# Nanobody design review: BolA

The target is the BolA protein from Pseudomonadota.

Target sequence: MGMKDAIAAKLTAGLSPTHLSVTDESDRHIGHSGWREGGETHFRVDITSPAFAGKSRIERHRMVNALLAEEFARGMHALAVTARAPGE

Starting nanobody, numbered sequentially along the chain: EVQLLESGGGEVQPGGSLRLSCAASGFTVSDHLMSWYRQAPGKQREWVSIIYPSGSTSYAESVKGRFTISRDNAKNTLYLQMSSLRAEDTAVYYCARFTIRGVAELVFRPDYYWGQGTLVTVKP

Folding the sequences together gives this model.
Amino acid sequence: MGMKDAIAAKLTAGLSPTHLSVTDESDRHIGHSGWREGGETHFRVDITSPAFAGKSRIERHRMVNALLAEEFARGMHALAVTARAPGE
Amino acid sequence: EVQLLESGGGEVQPGGSLRLSCAASGFTVSDHLMSWYRQAPGKQREWVSIIYPSGSTSYAESVKGRFTISRDNAKNTLYLQMSSLRAEDTAVYYCARFTIRGVAELVFRPDYYWGQGTLVTVKP
Repeated sequence: MGMKDAIAAKLTAGLSPTHLSVTDESDRHIGHSGWREGGETHFRVDITSPAFAGKSRIERHRMVNALLAEEFARGMHALAVTARAPGE
Repeated sequence: EVQLLESGGGEVQPGGSLRLSCAASGFTVSDHLMSWYRQAPGKQREWVSIIYPSGSTSYAESVKGRFTISRDNAKNTLYLQMSSLRAEDTAVYYCARFTIRGVAELVFRPDYYWGQGTLVTVKP
């Protein structure tokens, strides 16, 4: 299972989103991080979930990052997150 | 001061076993995500295994069923039990404290504190 699909599956299972978009942005981040070892190093997540209702931005980010700790360990160098409750 | 000190590396025959240790000081191992990584000569450092504060574990596909990550909270020490070793496992093994940090508005990156590494050589 590729990194993009793993991110989507973990967020779907953990947060039951009403909207989820996961984008591999590795090609947009020209750095000297070295070579793309199988690619998939930079991702953007746009997620809407009722689980975020009443939660601060910091708390929402903690919830997302906790679900994706393994993906960071596997080689995700950066994650951009936009997290909304329904109706925001 | 945070320190991580790996030990237990050495030479081993194919099919053999080794247990690596990582003694931690300056923080409590069970409060953090802890990981093992390895780096073979001429290759990039690769993830081997992670243990969560809850005690849950996960492994790279290449080591599943052969390696076991564990910890002893009383000794503040992380372990990697390696068995069924292969030539491809030859590498310097690092333990790491792993956190996820905000580095810009809405952007997060991993942040590591590394040990100095211990060499594992699997003889051909």

All structures here are predicted, and every change in binding is a computational model's assessment of those structures, not a measurement.

## Round 1: H32Y and L33Y

H32Y and L33Y, both in CDR1, together increase predicted affinity. Binder position 32 has no stable contact with the target as histidine or tyrosine, while position 33 rests against target A69 before and after. The broader ring at 33 may cover that small helical side chain better, but the contacts are unchanged and neither mutation is tested alone. Both carry forward into the parent sequence, the best design so far.

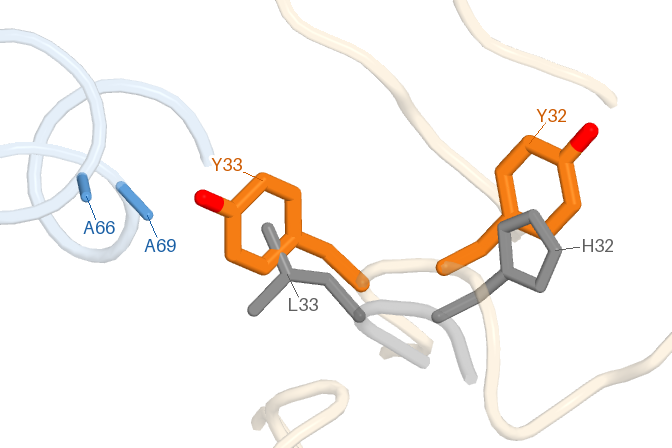
L33Y and H32Y are shown with target A66 and A69, with old side chains in gray, new ones in orange and target residues in blue. In every panel, a dashed line is a polar contact in that particular model; only those that persist from model to model count as bonds in the text.

## Round 2: I100N

With I100N in CDR3, predicted affinity decreases sharply. The parent's isoleucine lies against target N65, A69 and F72, whereas the asparagine variant cannot be placed reliably on the target. A polar amide is probably a poor substitute for hydrocarbon on this largely nonpolar patch. The parent sequence keeps I100.

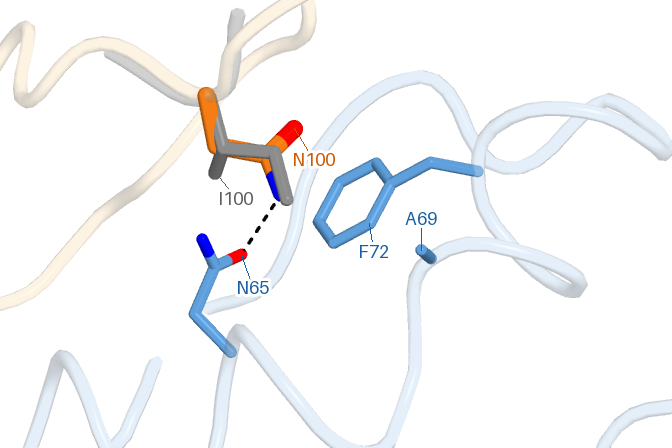
I100N is shown with target N65, A69 and F72.

## Round 3: F108Y

The CDR3 mutation F108Y increases predicted affinity. Tyrosine preserves the phenylalanine's packing against target H61, N65 and V81, along with the main-chain hydrogen bond to target L79. It adds a hydrogen bond to target H61, and neighboring binder V107 now meets target A80. The likely benefit is a hydroxyl that finds a polar partner without costing the ring its contacts. Y108 joins the parent sequence.

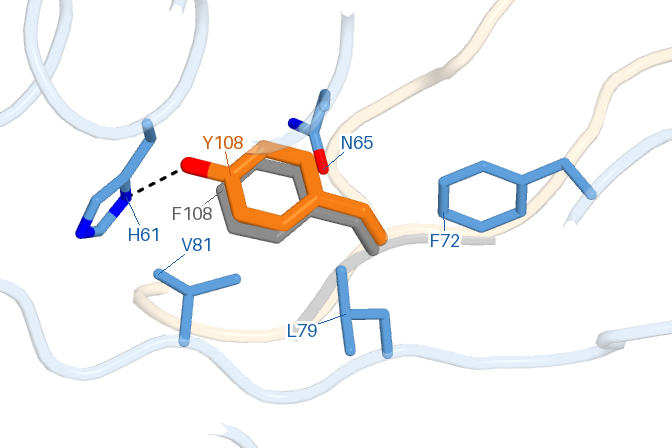
F108Y is shown with target H61, N65, F72, L79 and V81.

## Round 4: L106D

L106D, also in CDR3, increases predicted affinity. Both residues form a backbone hydrogen bond with target V81, and aspartate also sits against target H61. A short polar side chain may suit this spot beside a histidine better than leucine does, although no salt bridge appears. D106 is carried forward.

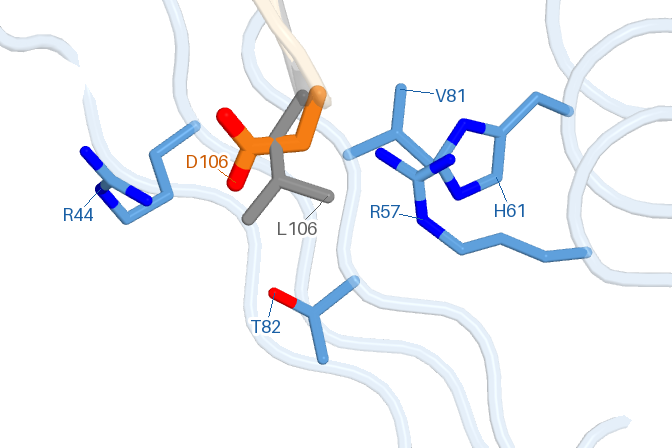
L106D is shown with target R44, R57, H61, V81 and T82.

## Round 5: Y108L

Y108L brings a large decrease in predicted affinity. Leucine retains the backbone bond to target L79 and the contacts with target H61, N65 and V81, and even adds packing against F72 and L79. However, the hydrogen bond to H61 disappears along with the ring. Touching more residues apparently cannot replace a flat aromatic surface with a polar tip, and Y108 stays.

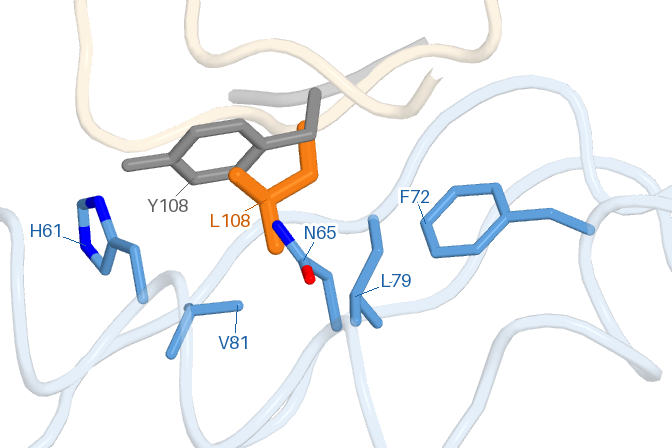
Y108L is shown with target H61, N65, F72, L79 and V81.

## Round 6: R109H

After R109H in CDR3, predicted affinity is about the same. Histidine lies against target H77 and A78 as arginine does, but lacks its hydrogen bond to H77. That bond therefore seems to contribute little. The parent sequence retains R109.

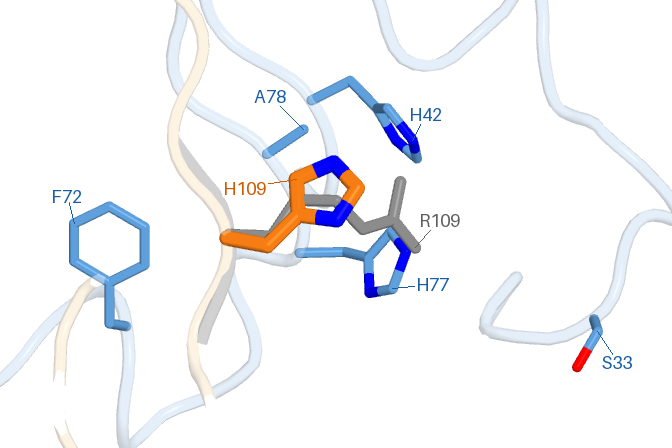
Binder R109H is shown with target S33, H42, F72, H77 and A78.

## Round 7: I100R

I100R decreases predicted affinity steeply. Arginine keeps the contact with target N65 but gives up those with A69 and F72, the nonpolar part of the isoleucine's site. Together with the asparagine result, this suggests that the position needs a compact hydrophobic side chain. The mutation is dropped.

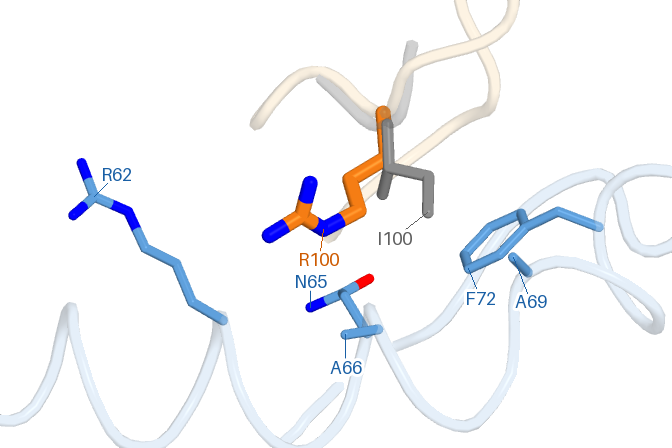
I100R is shown with target R62, N65, A66, A69 and F72.

## Round 8: D106N

D106N leaves predicted affinity essentially unchanged. Asparagine maintains the contact with target H61 and the backbone bond to target V81, and gains a hydrogen bond to target R57 with no evident net benefit. Because a neutral residue of similar shape does as well, the gain in round 4 probably does not depend on negative charge. D106 remains.

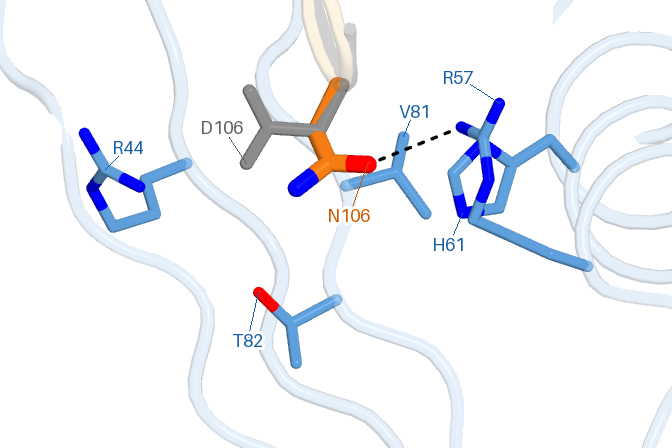
D106N is shown with target R44, R57, H61, V81 and T82.

## Round 9: F98H and D106T

When F98H and D106T are combined in CDR3, predicted affinity decreases greatly. Threonine reproduces the aspartate's contacts with target H61 and V81. At binder position 98, histidine stays on target A73 but trades A69 for F72, and binder I100 also loses A69. A more polar ring disturbing this hydrophobic cluster is a plausible cause, though the pairing prevents blaming either mutation alone. Neither is kept.

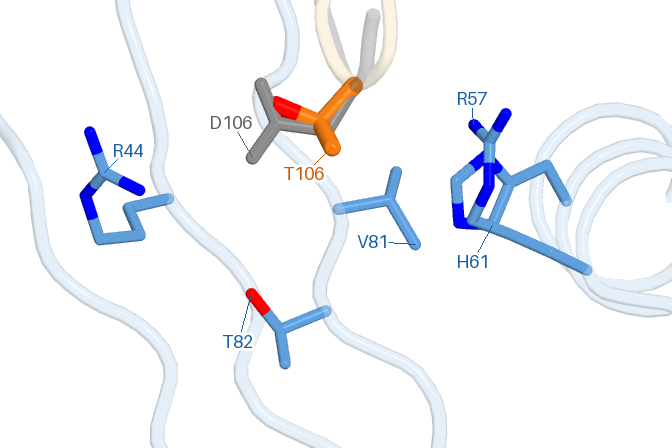
D106T is shown with target R44, R57, H61, V81 and T82.

## Round 10: Y52M

With Y52M in CDR2, predicted affinity holds roughly steady. Methionine still covers target A69, but the tyrosine's hydrogen bond to the backbone of target E70 is gone, as is the contact between binder I100 and A69. Both appear dispensable in this setting. The parent sequence keeps Y52.

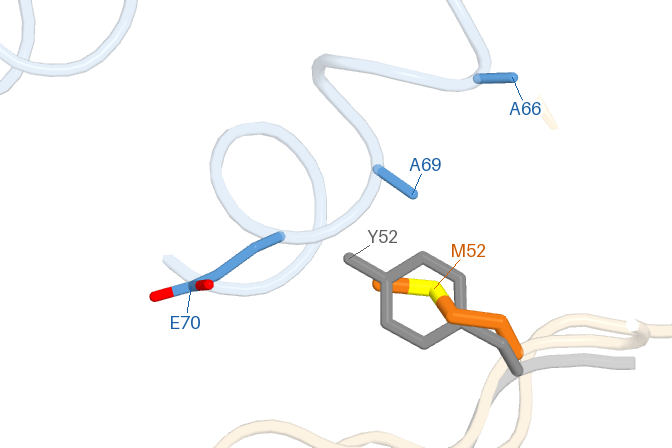
Y52M is shown with target A66, A69 and E70.

## Round 11: Y52W

Y52W makes little difference to predicted affinity. Tryptophan rests on target A69 and hydrogen-bonds to the target backbone at A66 instead of E70. Tyrosine, methionine and tryptophan all offer A69 a sizeable nonpolar surface, which may be the main requirement here. The mutation is not adopted.

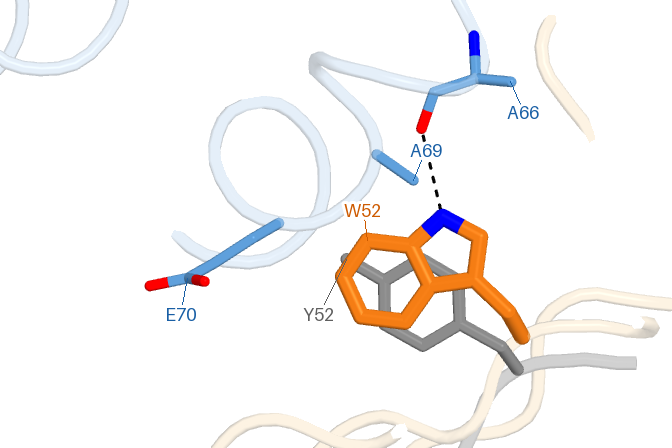
Y52W is shown with target A66, A69 and E70.

## Round 12: V107Y

For V107Y in CDR3, predicted affinity is about level with the parent sequence. Valine touches only target A80, while tyrosine extends along the target strand over A78, L79 and A80. The wider coverage brings no clear return, suggesting that this side chain matters little to the interface. V107 stays.

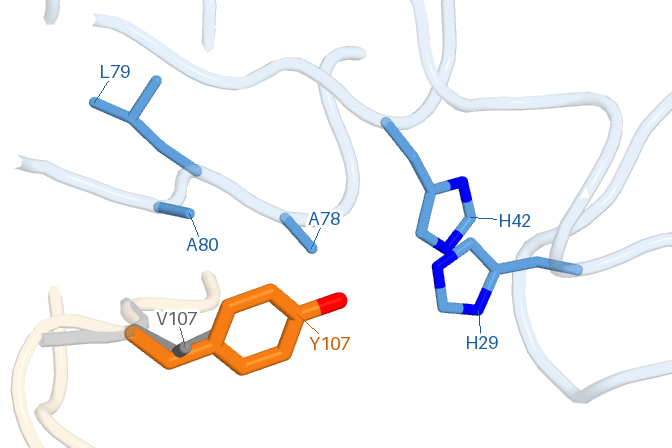
V107Y is shown with target H29, H42, A78, L79 and A80.

## Round 13: I100V

I100V has no appreciable effect on predicted affinity. The shorter valine no longer reaches target A69 but still meets N65 and F72. Unlike asparagine and arginine, it preserves a branched hydrocarbon against the F72 ring, which is probably the important feature. The parent sequence continues with I100.

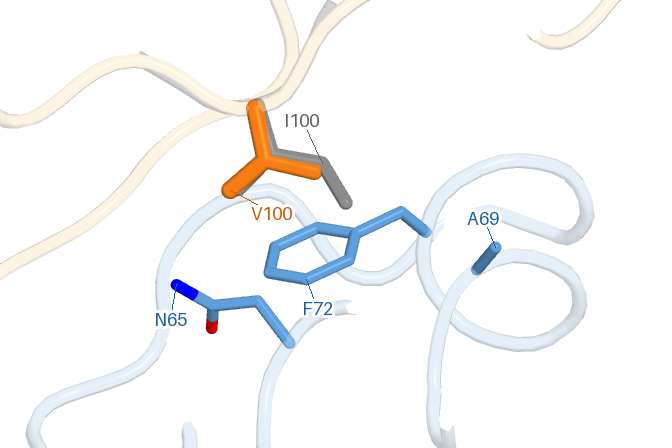
I100V is shown with target N65, A69 and F72.

## Round 14: I50Y

The CDR2 mutation I50Y causes a large decrease in predicted affinity. Isoleucine sits against target A69, whereas tyrosine lies against E70, and binder Y52 loses its bond to the E70 backbone. Round 10 tolerates losing that bond, so the likelier cause is a bulky ring that fits poorly where isoleucine meets the helix. I50 is retained.

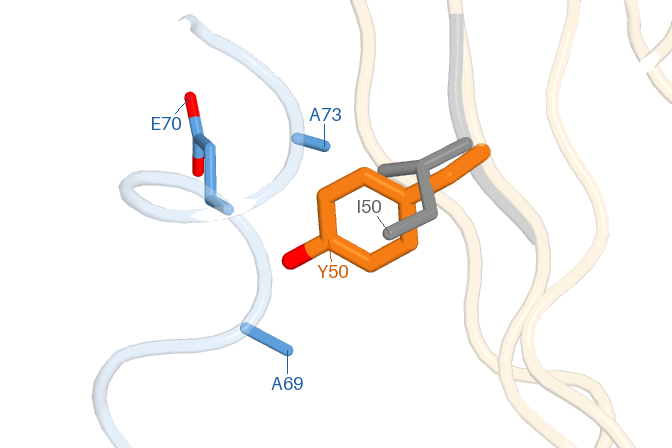
I50Y is shown with target A69, E70 and A73.

## Round 15: E105Y and Y108S

With E105Y and Y108S together in CDR3, predicted affinity decreases sharply. In the parent sequence, E105 engages target R57 through a salt bridge, a backbone hydrogen bond and packing, while Y108 contacts target H61, N65, L79 and V81. The variant has no trustworthy modelled pose, so its contacts are unknown. Removing the charge, removing the ring or both could be responsible, and neither mutation carries forward.

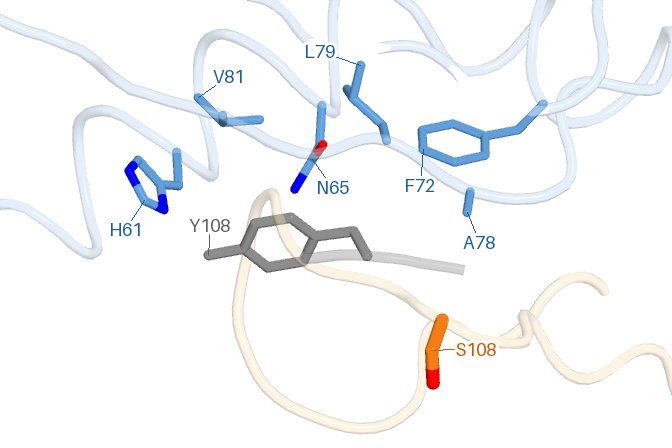
Y108S is shown with target H61, N65, F72, A78, L79 and V81, with the variant superimposed on the parent's pose.

## Round 16: Y112F

Y112F, near the end of CDR3, leaves predicted affinity much as it is. Removing the hydroxyl eliminates a hydrogen bond to the backbone of target F72, and the remaining ring only grazes that residue. The bond seems to be a minor contributor. Y112 stays in place.

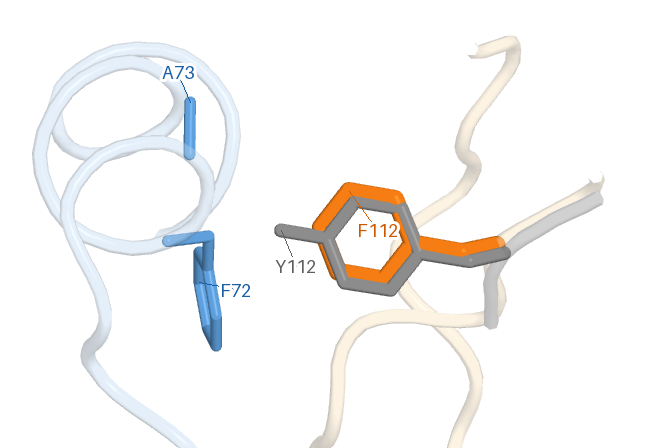
Y112F is shown with target F72 and A73.

## Round 17: Y33N

Y33N in CDR1 decreases predicted affinity. Asparagine hardly reaches target A69, which tyrosine covers. Binder Y52 also loses its bond to the target E70 backbone, and binder I100 comes away from A69. Those secondary losses are tolerated in round 10, pointing to reduced packing at position 33 as the probable cause. The parent sequence keeps Y33.

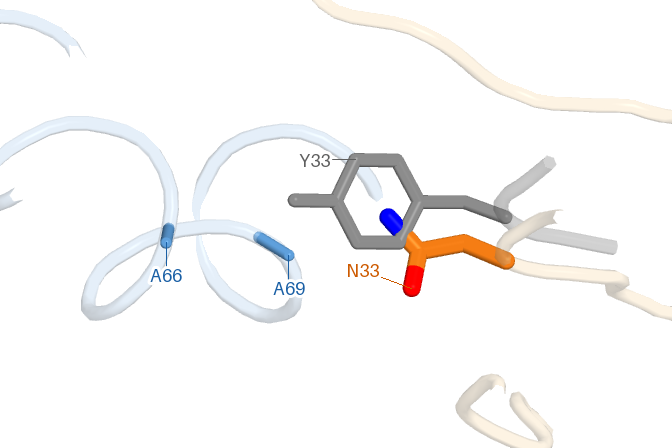
Y33N is shown with target A66 and A69.

## Round 18: I50R

Under I50R, predicted affinity decreases greatly. Arginine exchanges the contact with target A69 for a salt bridge to target E70. Around it, binder W47 loses target A73, and binder Y52 and S58 lose their hydrogen bonds to E70. The long charged side chain seems to disrupt more than its salt bridge repays, consistent with the poor fit inferred for tyrosine. I50 remains.

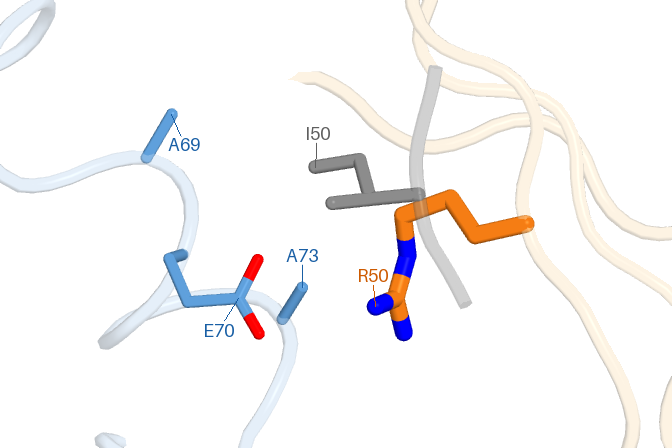
I50R is shown with target A69, E70 and A73.

## Round 19: V107E

V107E produces no clear change in predicted affinity. Glutamate contacts target A80 just as valine does. With aliphatic, aromatic and acidic residues faring alike, this position appears permissive, perhaps because the backbone bonds on either side hold it in place. The parent sequence is unchanged.

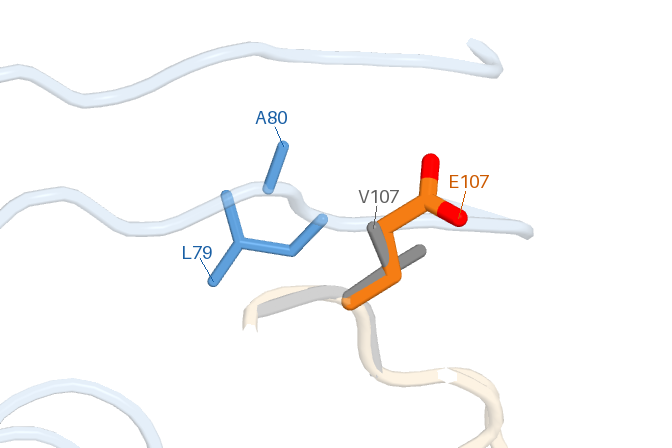
V107E is shown with target L79 and A80.

## The best design and what BolA wants

The best design is the parent sequence established in round 4, carrying H32Y, L33Y, L106D and F108Y. Its predicted affinity is far higher than that of the start, and its interface is modelled with confidence.

Final sequence: EVQLLESGGGEVQPGGSLRLSCAASGFTVSDYYMSWYRQAPGKQREWVSIIYPSGSTSYAESVKGRFTISRDNAKNTLYLQMSSLRAEDTAVYYCARFTIRGVAEDVYRPDYYWGQGTLVTVKP

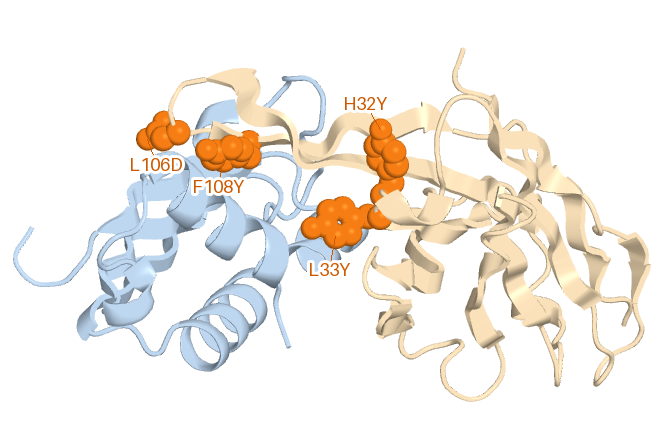
The whole final complex is shown with the target in pale blue, the binder in pale orange and the side chains that differ from the start as orange spheres.

Along the target strand, the predictions favor a CDR3 that pairs backbone to backbone, with binder positions 106 and 108 bonded to target V81 and L79. Tyrosine is the best residue tried at 108, combining ring packing with a hydrogen bond to target H61. Position 106 prefers a short polar residue, aspartate or asparagine, to leucine. The salt bridge from binder E105 to target R57 is reasonable to preserve, although its contribution is never isolated.

On the helical surface around target A69, F72 and A73, the predictions favor well-fitted nonpolar side chains: isoleucine at binder position 50, isoleucine or valine at 100, and tyrosine over asparagine at 33. Phenylalanine is the cautious choice at 98. Binder Y37, W47, S58 and P110 also contact the target but are untested, while positions 52, 107, 109 and 112 accept the substitutions tried without clear gain.

The changes to avoid for predicted affinity are polar or charged residues at 100, bulky or charged residues at 50, and loss of the ring at 108, even when the replacement offers extra contacts or a salt bridge.